# Redesigning a nanobody against a heptose bisphosphate phosphatase

The target was D,D-heptose 1,7-bisphosphate phosphatase from a Patescibacteria bacterium.

Target sequence: MKYLLLDRDGTINIEKEYLSNPDQLEFCTGAVDGLKKLSDAGYIFFIVTNQSGIGHGIFTREDFNKCMNRLYEMLDKEGIKIESAEFCPHHRGQQCNCRKPMIGMWESLKQKYPELEPKECVMVGDKDTDVILGKNIGCTTFRILSKKWPNEERGDYLVEGLNEVADILLNL

Starting nanobody, numbered sequentially along the chain: QVQLVESGGGLVQPRGSLRLSCAASGFTLSPYIISWYRQAPGKEREMVSTIAIGNGATNYSDSVKGRFTISRDNAKNTVYLHMNSLKPEDTAVYYCNADNEYDDPWGQGTQVTVSS

Predicted starting complex, target first:
Amino acid sequence: MKYLLLDRDGTINIEKEYLSNPDQLEFCTGAVDGLKKLSDAGYIFFIVTNQSGIGHGIFTREDFNKCMNRLYEMLDKEGIKIESAEFCPHHRGQQCNCRKPMIGMWESLKQKYPELEPKECVMVGDKDTDVILGKNIGCTTFRILSKKWPNEERGDYLVEGLNEVADILLNL
Amino acid sequence: QVQLVESGGGLVQPRGSLRLSCAASGFTLSPYIISWYRQAPGKEREMVSTIAIGNGATNYSDSVKGRFTISRDNAKNTVYLHMNSLKPEDTAVYYCNADNEYDDPWGQGTQVTVSS
């Protein structure tokens, strides 16, 4: 396995419920540790995130971009690189193919990175739809246990954070 | 499961007012965006109004801005849509939904009919 597909909110950073203020970004417990270990082992990271607050008009594309830039800055300070990010801005009433668990963001990544193969990818997220997305793609799934969201889709592995994802993938 | 139940629809005269309720059962409304949608016969379902429960931010479609007000009562686990200056064009089934990542099934909705 070579690639992580990562949810953002509740996986990398603490879930802040339609986060739009970059000053509120905080890493999840174990996220930096896990990502450092996986990066040192040669894993490449992609973000796939639903951002329906944009489509609802609750926050702007610019607000989202500021949060992403802050996240990249925080990760860079820790020596962690995100290779690329995909987001879906749509609310439920809009037609699209990118809102998780649909695979449009994966298809966009595969266009940019033709070498991506499902069997070499891992999907990690704290929501049932992240697990379902990984199943729809055909990749290994890690479910981060959530206190906020239902935990009905448990994935191939059920973990409490990215540090445990790293431990399992690296046989530690 | 998240359960949201719409109520408060009815028959109303033009320029009349109506209050719809969206009551949550089995959960608290945070951390959700709660939205009202409507579907008139032969038309696609469209977003009418939305509220982010956690911070209170709201948005409205252009067709209802200035006439409709969305509000929350966290103590009652309820979102309201206050509809003023109603027009025949507002006739539709109104649905509320939590815009989480699960795309929960649409409920039965509540019928609003504005007489012509």

All structures and outcomes here came from computational prediction, and none was measured in an experiment.

## Trial 1

The starting binder, the first parent, received Pro31 to Asp, Ala57 to Val, Asp103 to Gly and Asp104 to Asn. Pro31 had rested against target Glu17 and Trp149, and Ala57 against target Ile58. Both aspartates had made backbone hydrogen bonds to target Arg92, with Asp103 also salt-bridged to target Arg99.

My read was a large loss in predicted affinity. The variant could not be placed reliably on the target, so no contacts were available to explain it.

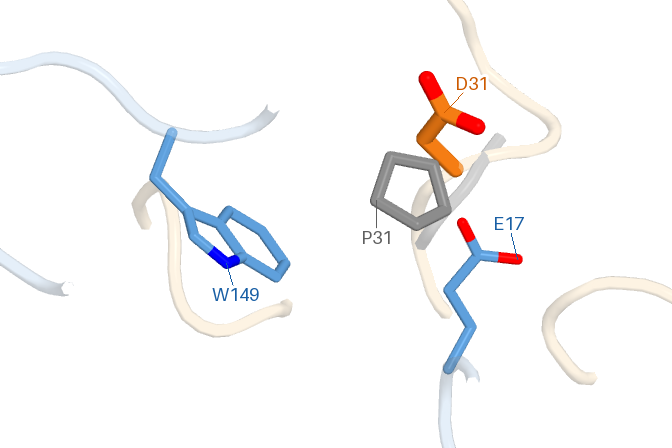
Pro31 to Asp overlaid on the parent's pose near target Glu17 and Trp149, with the old side chain gray, the new one orange and target residues blue. The close-ups each come from a single predicted structure, whose polar contacts are dashed; the text counts only contacts that most of the models share.

## Trial 2

Tyr32 to Ser came with Asp104 to Asn. In CDR1, Tyr32 had leaned on target Trp149, while in CDR3 the Asp104 backbone had bonded to target Arg92.

For this variant, predicted binding improved, and it became the parent. Ser32 met target Tyr18, and Asn104 lay against target Arg92. Binder Asp99 and Glu101 also gained contacts with that arginine, although Ser35 and Tyr37 lost hydrogen bonds to target His56 and His91. A better fit of CDR3 around Arg92 may have outweighed those losses.

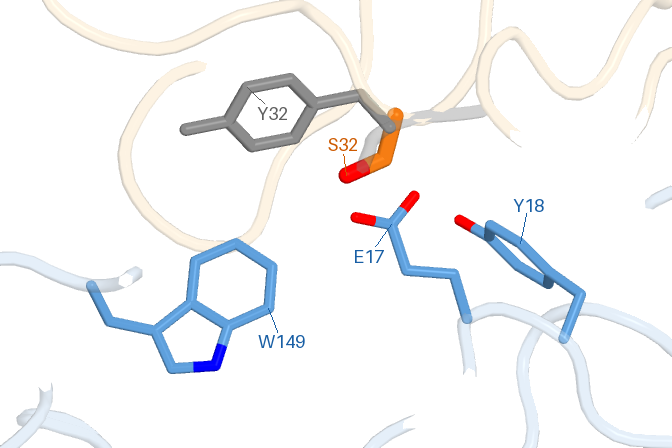
Tyr32 to Ser, with target Glu17, Tyr18 and Trp149.

## Trial 3

The substitutions were Ser30 to Arg, Gly54 to Ser and the reversion Ser32 to Tyr. Ser30 had lacked a steady partner, Gly54 had grazed target Glu17, and Ser32 had contacted target Tyr18.

With these changes, the modelled complex strengthened, and all three were kept. Ser54 and neighbouring Asn55 hydrogen-bonded to the target backbone at Glu17 and Tyr18, respectively. Arg30 found no lasting contact and Tyr32 only brushed Tyr18, so the new CDR2 bonds were a plausible, though unproven, explanation.

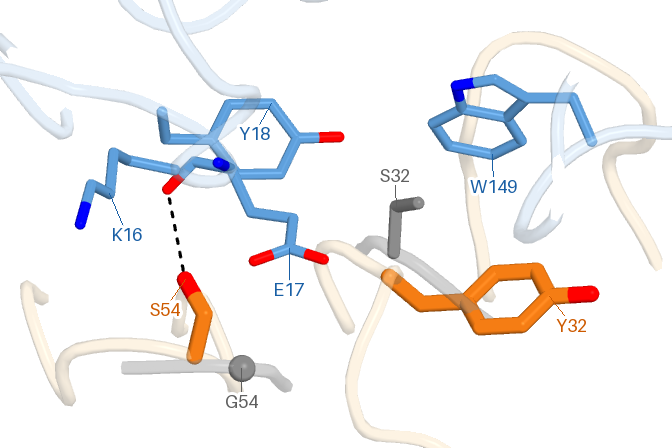
Gly54 to Ser and Ser32 to Tyr, with target Glu17, Tyr18 and Trp149.

## Trial 4

This trial combined Thr50 to Ala, Ile53 to Val and Asn100 to Gln. Thr50 had sat against target His56, and Ile53 had made no steady contact. Asn100 had touched target Trp149 and bonded through its backbone to target Arg92.

Predicted binding went up relative to the parent, which this variant replaced. Ala50 still met His56, Val53 stayed free, and the Gln100 backbone bonded to both target Arg92 and Arg99. Binder Tyr32 and Tyr37 regained target Trp149 and His91, and the Ile33 backbone bonded to target Tyr18. The recent CDR2 bonds to the target backbone disappeared, as did binder Asp99's hydrogen bond to His56. Such scattered changes suggested that the whole binding face had resettled.

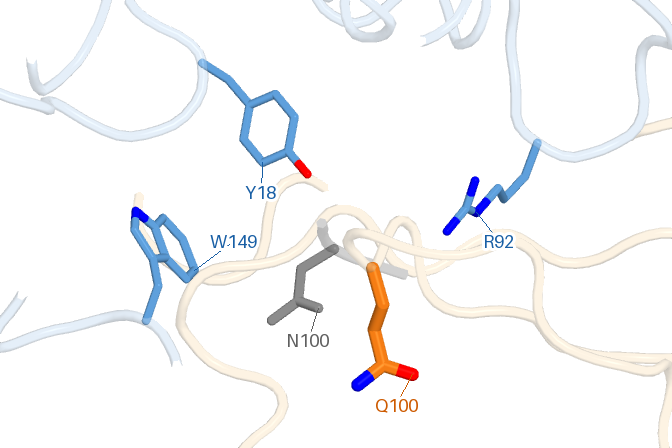
Asn100 to Gln, with target Tyr18, Arg92 and Trp149.

## Trial 5

Next came Ser54 to Ala, Asp99 to Tyr, Gln100 to Asn and Asp103 to Thr. Binder Asp99 had hydrogen-bonded to target Tyr18 and Ser52, touched His56 and formed a salt bridge with Arg99. Ser54 had bonded to target Glu17, the Gln100 backbone to both target arginines, and Asp103 had paired with Arg92.

I read this as a loss in predicted affinity, and the parent stayed. Tyr99 made extensive contacts, including target His56, His91 and Arg92, but could not form a salt bridge. Thr103 also gave up an ion pair, and Ala54 its hydrogen bond. Added bulk apparently did not compensate for the missing polar interactions.

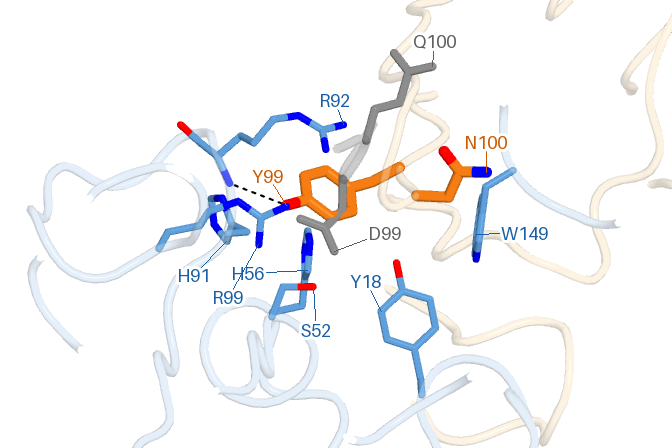
Asp99 to Tyr and Gln100 to Asn, with target Tyr18, His56, Arg92, Arg99 and Trp149.

## Trial 6

Thr58 to Ala accompanied Asp99 to Gln and Tyr102 to Trp. Thr58 had skimmed target Gly57 and Ile58, and Asp99 had paired with target Arg99. Tyr102 had lain against target Thr129 and Ile132, its backbone bonded to Arg92.

Computed binding deteriorated sharply. Gln99 stayed in the same neighbourhood but lacked the salt bridge and the hydrogen bonds to target Tyr18 and Ser52. Trp102 left the helical Thr129 and Ile132 patch for target Pro101. Either change could have been costly.

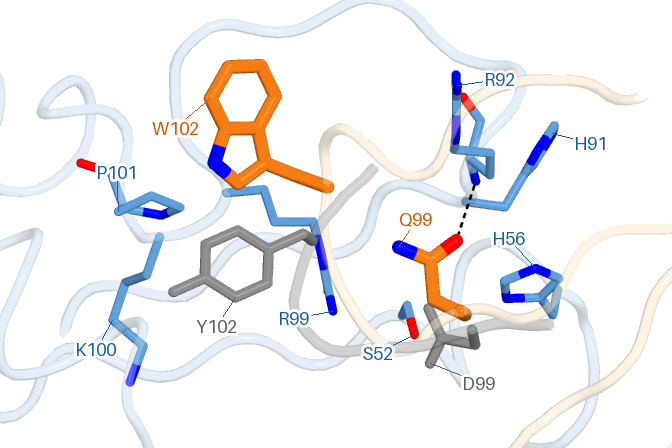
Asp99 to Gln and Tyr102 to Trp, with target Ser52, His56, Arg92, Arg99 and Pro101.

## Trial 7

The binder received Ala50 to Thr, Ala57 to Val, Gln100 to Asn and Asp103 to Gly. Ala50 had contacted target His56, and Ala57 had just reached target Ile58. Gln100 had made backbone bonds to both target arginines, and Asp103 a salt bridge to Arg92.

Owing to this set, the modelled complex weakened greatly. Thr50 and Val57 both pressed on Ile58, Asn100 kept only the Arg92 bond, and Gly103 had no steady partner. Binder Ile33 and Tyr37 lost their bonds to target Tyr18 and His91. Perhaps the two larger CDR2 side chains together shifted the binding face.

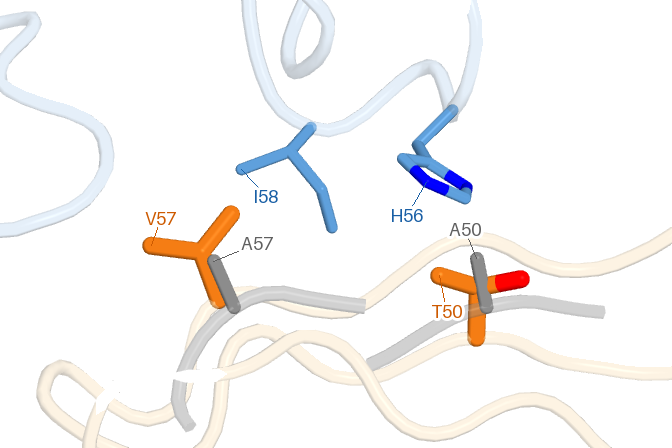
Ala50 to Thr and Ala57 to Val, with target His56 and Ile58.

## Trial 8

Ala57 to Val was tried with Gln100 to Ala and Glu101 to Asp. Ala57 had grazed target Ile58, and the Gln100 backbone had engaged both target arginines. Glu101 had touched target Lys127 and hydrogen-bonded to Thr129.

Predicted binding was essentially flat against the parent, which was retained. Val57 packed against Ile58, Ala100 kept the backbone bond to target Arg92, and Asp101 formed salt bridges with target Arg99 and Lys127. The new ion pairs may simply have offset the lost hydrogen bonds.

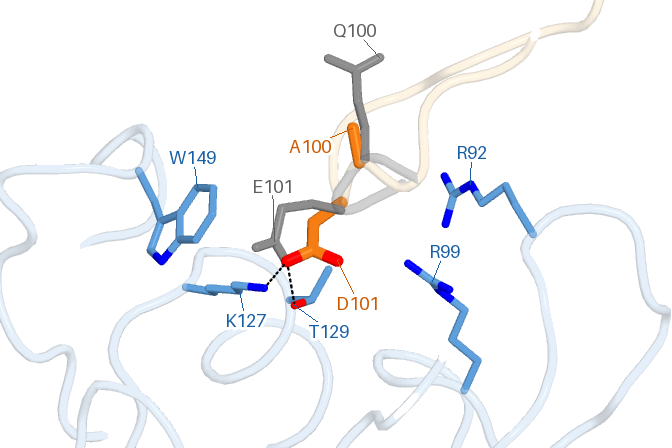
Glu101 to Asp and Gln100 to Ala, with target Arg92, Arg99, Lys127 and Thr129.

## Trial 9

The substitutions were Ile33 to Leu, Ala52 to Phe, Ala57 to Trp and Glu101 to Gln. Ile33 had nestled among target Tyr18, His56 and Ile58, with both alanines also beside Ile58. Glu101 had met target Lys127 and Thr129.

My reading was a steep fall in predicted affinity. No dependable pose emerged. I suspected that two aromatic rings overcrowded the space around Ile58, but there were no contacts to confirm it.

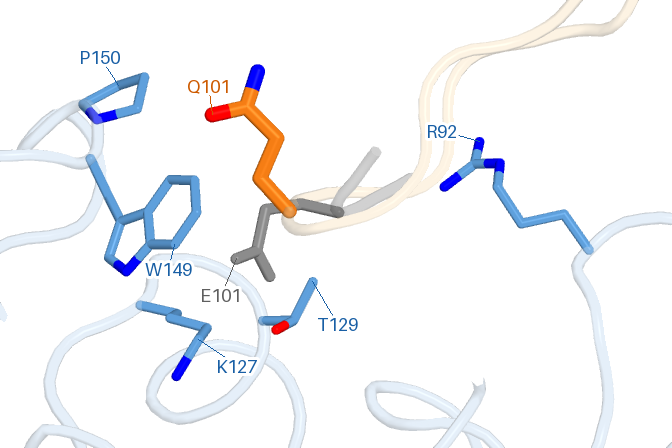
Glu101 to Gln, with target Arg92, Lys127, Thr129 and Trp149.

## Trial 10

Asn59 to Ile, Asn97 to Tyr and Asp99 to Phe came together. Asn59 had bonded to the backbone of target His56 and touched Gly57, and Asn97 had brushed target Arg92. Asp99 had linked target Tyr18, Ser52 and Arg99.

For this variant, predicted binding deteriorated badly, and the binder's placement was uncertain. Isoleucine and phenylalanine side chains cannot supply the original hydrogen bonds, so polar groups on the target may have been left unsatisfied.

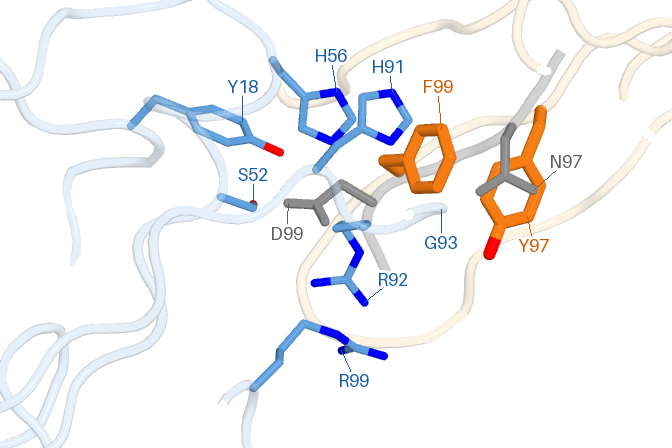
Asp99 to Phe and Asn97 to Tyr, with target Tyr18, Ser52, His56, Arg92 and Arg99.

## Trial 11

This trial joined Tyr32 to Arg, Ala98 to Arg and Asp99 to Asn. Tyr32 had rested on target Trp149, Ala98 had lightly touched target Arg92, and Asp99 had paired with target Arg99.

With these substitutions, the predicted complex weakened severely and had no reliable geometry. Adding two positive charges and removing a negative one probably suited this arginine-bearing surface poorly.

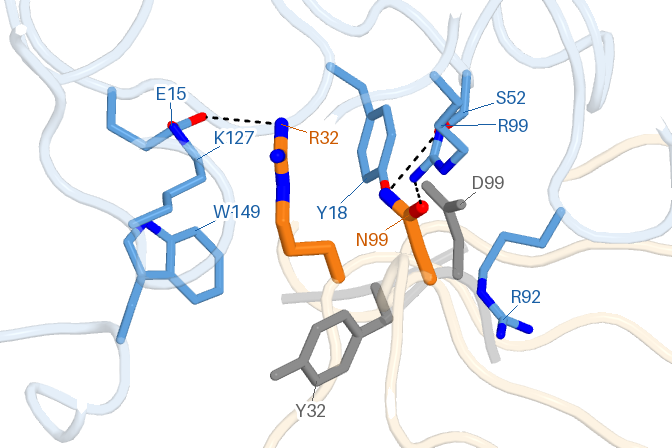
Asp99 to Asn and Tyr32 to Arg, with target Tyr18, Arg92, Arg99 and Trp149.

## Trial 12

The binder received Tyr32 to His, Ser35 to Glu, Ser54 to Phe and Asp103 to Ser. Their respective target partners had been Trp149 through packing, His56 through a glancing contact, Glu17 through a hydrogen bond and Arg92 through a salt bridge.

Computed binding was far below the parent's. Without a trustworthy pose the cause remained open, though replacing two small interface serines with much larger residues could have caused crowding.

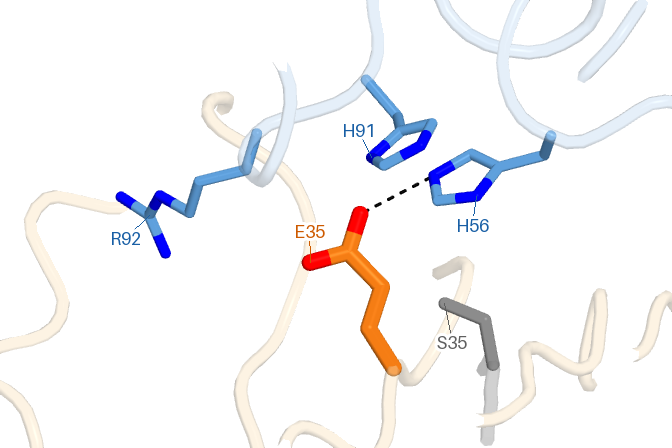
Ser35 to Glu, with target His56, His91 and Arg92.

## Trial 13

Arg30 to Lys came with Tyr32 to Ile and Asn59 to Arg. Arg30 had skimmed target Glu17, Tyr32 had contacted target Trp149, and Asn59 had bonded to the target backbone at His56.

I read the result as a large loss in expected affinity, with no settled pose to inspect. A long arginine might have been unable to reproduce asparagine's close backbone bond, but losing the ring at position 32 could also have mattered.

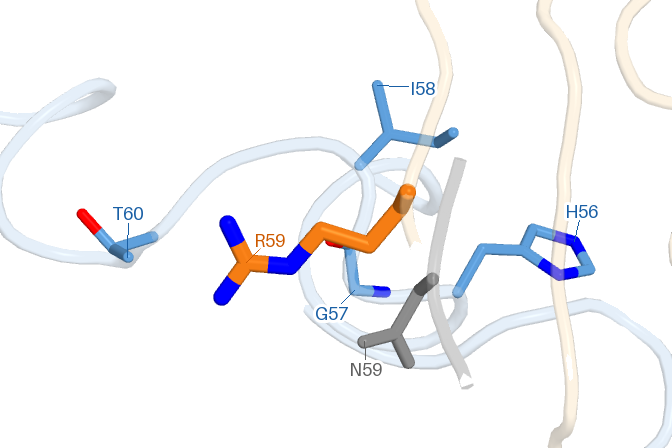
Asn59 to Arg, with target His56, Gly57, Ile58 and Thr60.

## Trial 14

The substitutions were Tyr32 to Leu, Ala57 to Gly and Thr58 to Arg. Tyr32 had leaned on target Trp149, while the other two had lightly touched the target around Ile58.

Predicted binding to the target deteriorated markedly. Leu32 contacted target Glu17, Tyr18 and Trp149, and binder Gly57 and Arg58 remained peripheral. However, binder Pro31 lost Trp149, and Ile33 and Tyr37 lost their bonds to target Tyr18 and His91. As in trial 7, better local packing may have come at the expense of the wider fit.

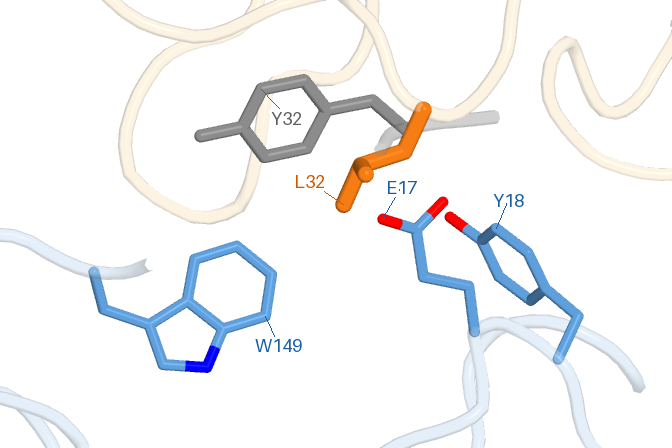
Tyr32 to Leu, with target Glu17, Tyr18 and Trp149.

## Trial 15

Ala57 to Val and Gln100 to Ala were tried as a pair. Ala57 had just reached target Ile58, and the Gln100 backbone had bonded to target Arg92 and Arg99.

The modelled complex held about as well as before, and the parent stayed. Val57 sat against Ile58, Ala100 had no steady contact, and binder Tyr102 left target Thr129 and Ile132. The glutamine therefore seemed dispensable, and comparison with trial 8 suggested that Glu101 to Asp added little in this background.

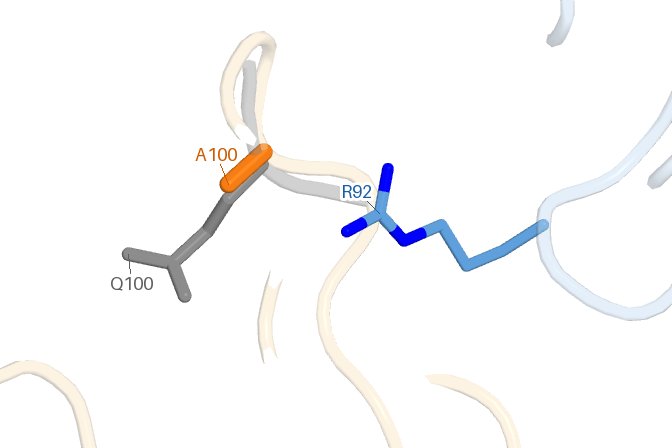
Gln100 to Ala, with target Arg92.

## Trial 16

Ile34 to Val joined Gln100 to Ala, Glu101 to Asp and Asp103 to Pro. Ile34 had lacked a steady target contact, and the Gln100 backbone had engaged both target arginines. Glu101 had met target Lys127 and Thr129, and Asp103 had paired with target Arg92.

Predicted binding rose above the parent's, and all four were kept. Ala100 retained the backbone bond to Arg92, and Asp101 formed a salt bridge with Lys127. Neither Val34 nor Pro103 steadily touched the target, so the contacts did not readily explain the gain. Since the other two substitutions had been part of a neutral set in trial 8, proline stiffening CDR3 or valine adjusting the core seemed possible.

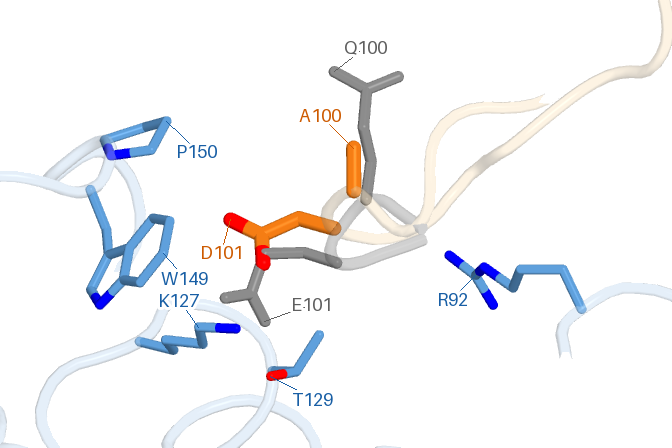
Glu101 to Asp and Gln100 to Ala, with target Arg92, Lys127, Thr129 and Trp149.

## The final design and what the target favored

The best design came from trial 16. It carried Arg30, Val34, Ala50, Val53, Ser54, Ala100, Asp101, Pro103 and Asn104, and was predicted to bind far better than the start, with a confidently modelled interface.

Final sequence: QVQLVESGGGLVQPRGSLRLSCAASGFTLRPYIVSWYRQAPGKEREMVSAIAVSNGATNYSDSVKGRFTISRDNAKNTVYLHMNSLKPEDTAVYYCNADADYPNPWGQGTQVTVSS

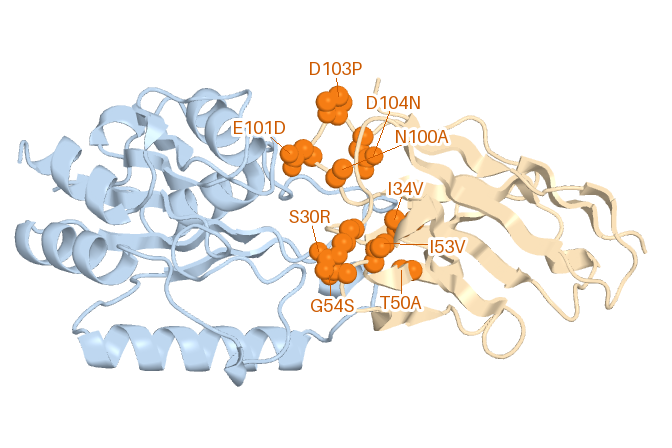
The final complex, with the target pale blue, the binder pale orange and side chains that differ from the start as orange spheres.

The predictions favored an acidic CDR3 facing the target's basic residues. Binder Asp99 paired with target Arg92 and Arg99 and hydrogen-bonded to Tyr18 and Ser52, while binder Asp101 paired with target Lys127. Every variant replacing Asp99 fared worse, although each carried other substitutions. Acids were not required at binder positions 103 and 104, and alanine sufficed at 100, which bonded through its backbone.

Around target His56 and Ile58, the predictions favored hydrophobic Ile33 and Met47 on the binder beside small residues at 35, 50 and 52, with valine tolerated at 57. Binder Pro31 and Tyr32 covered target Trp149. Binder Tyr37, Ser54 and Asn59 supplied hydrogen bonds to target His91, Glu17 and the His56 backbone, respectively.

The predictions disfavored combinations that put bulky side chains at the small positions, neutralized Asp99, replaced Asn59 or introduced arginine at binder positions 32, 58 or 98.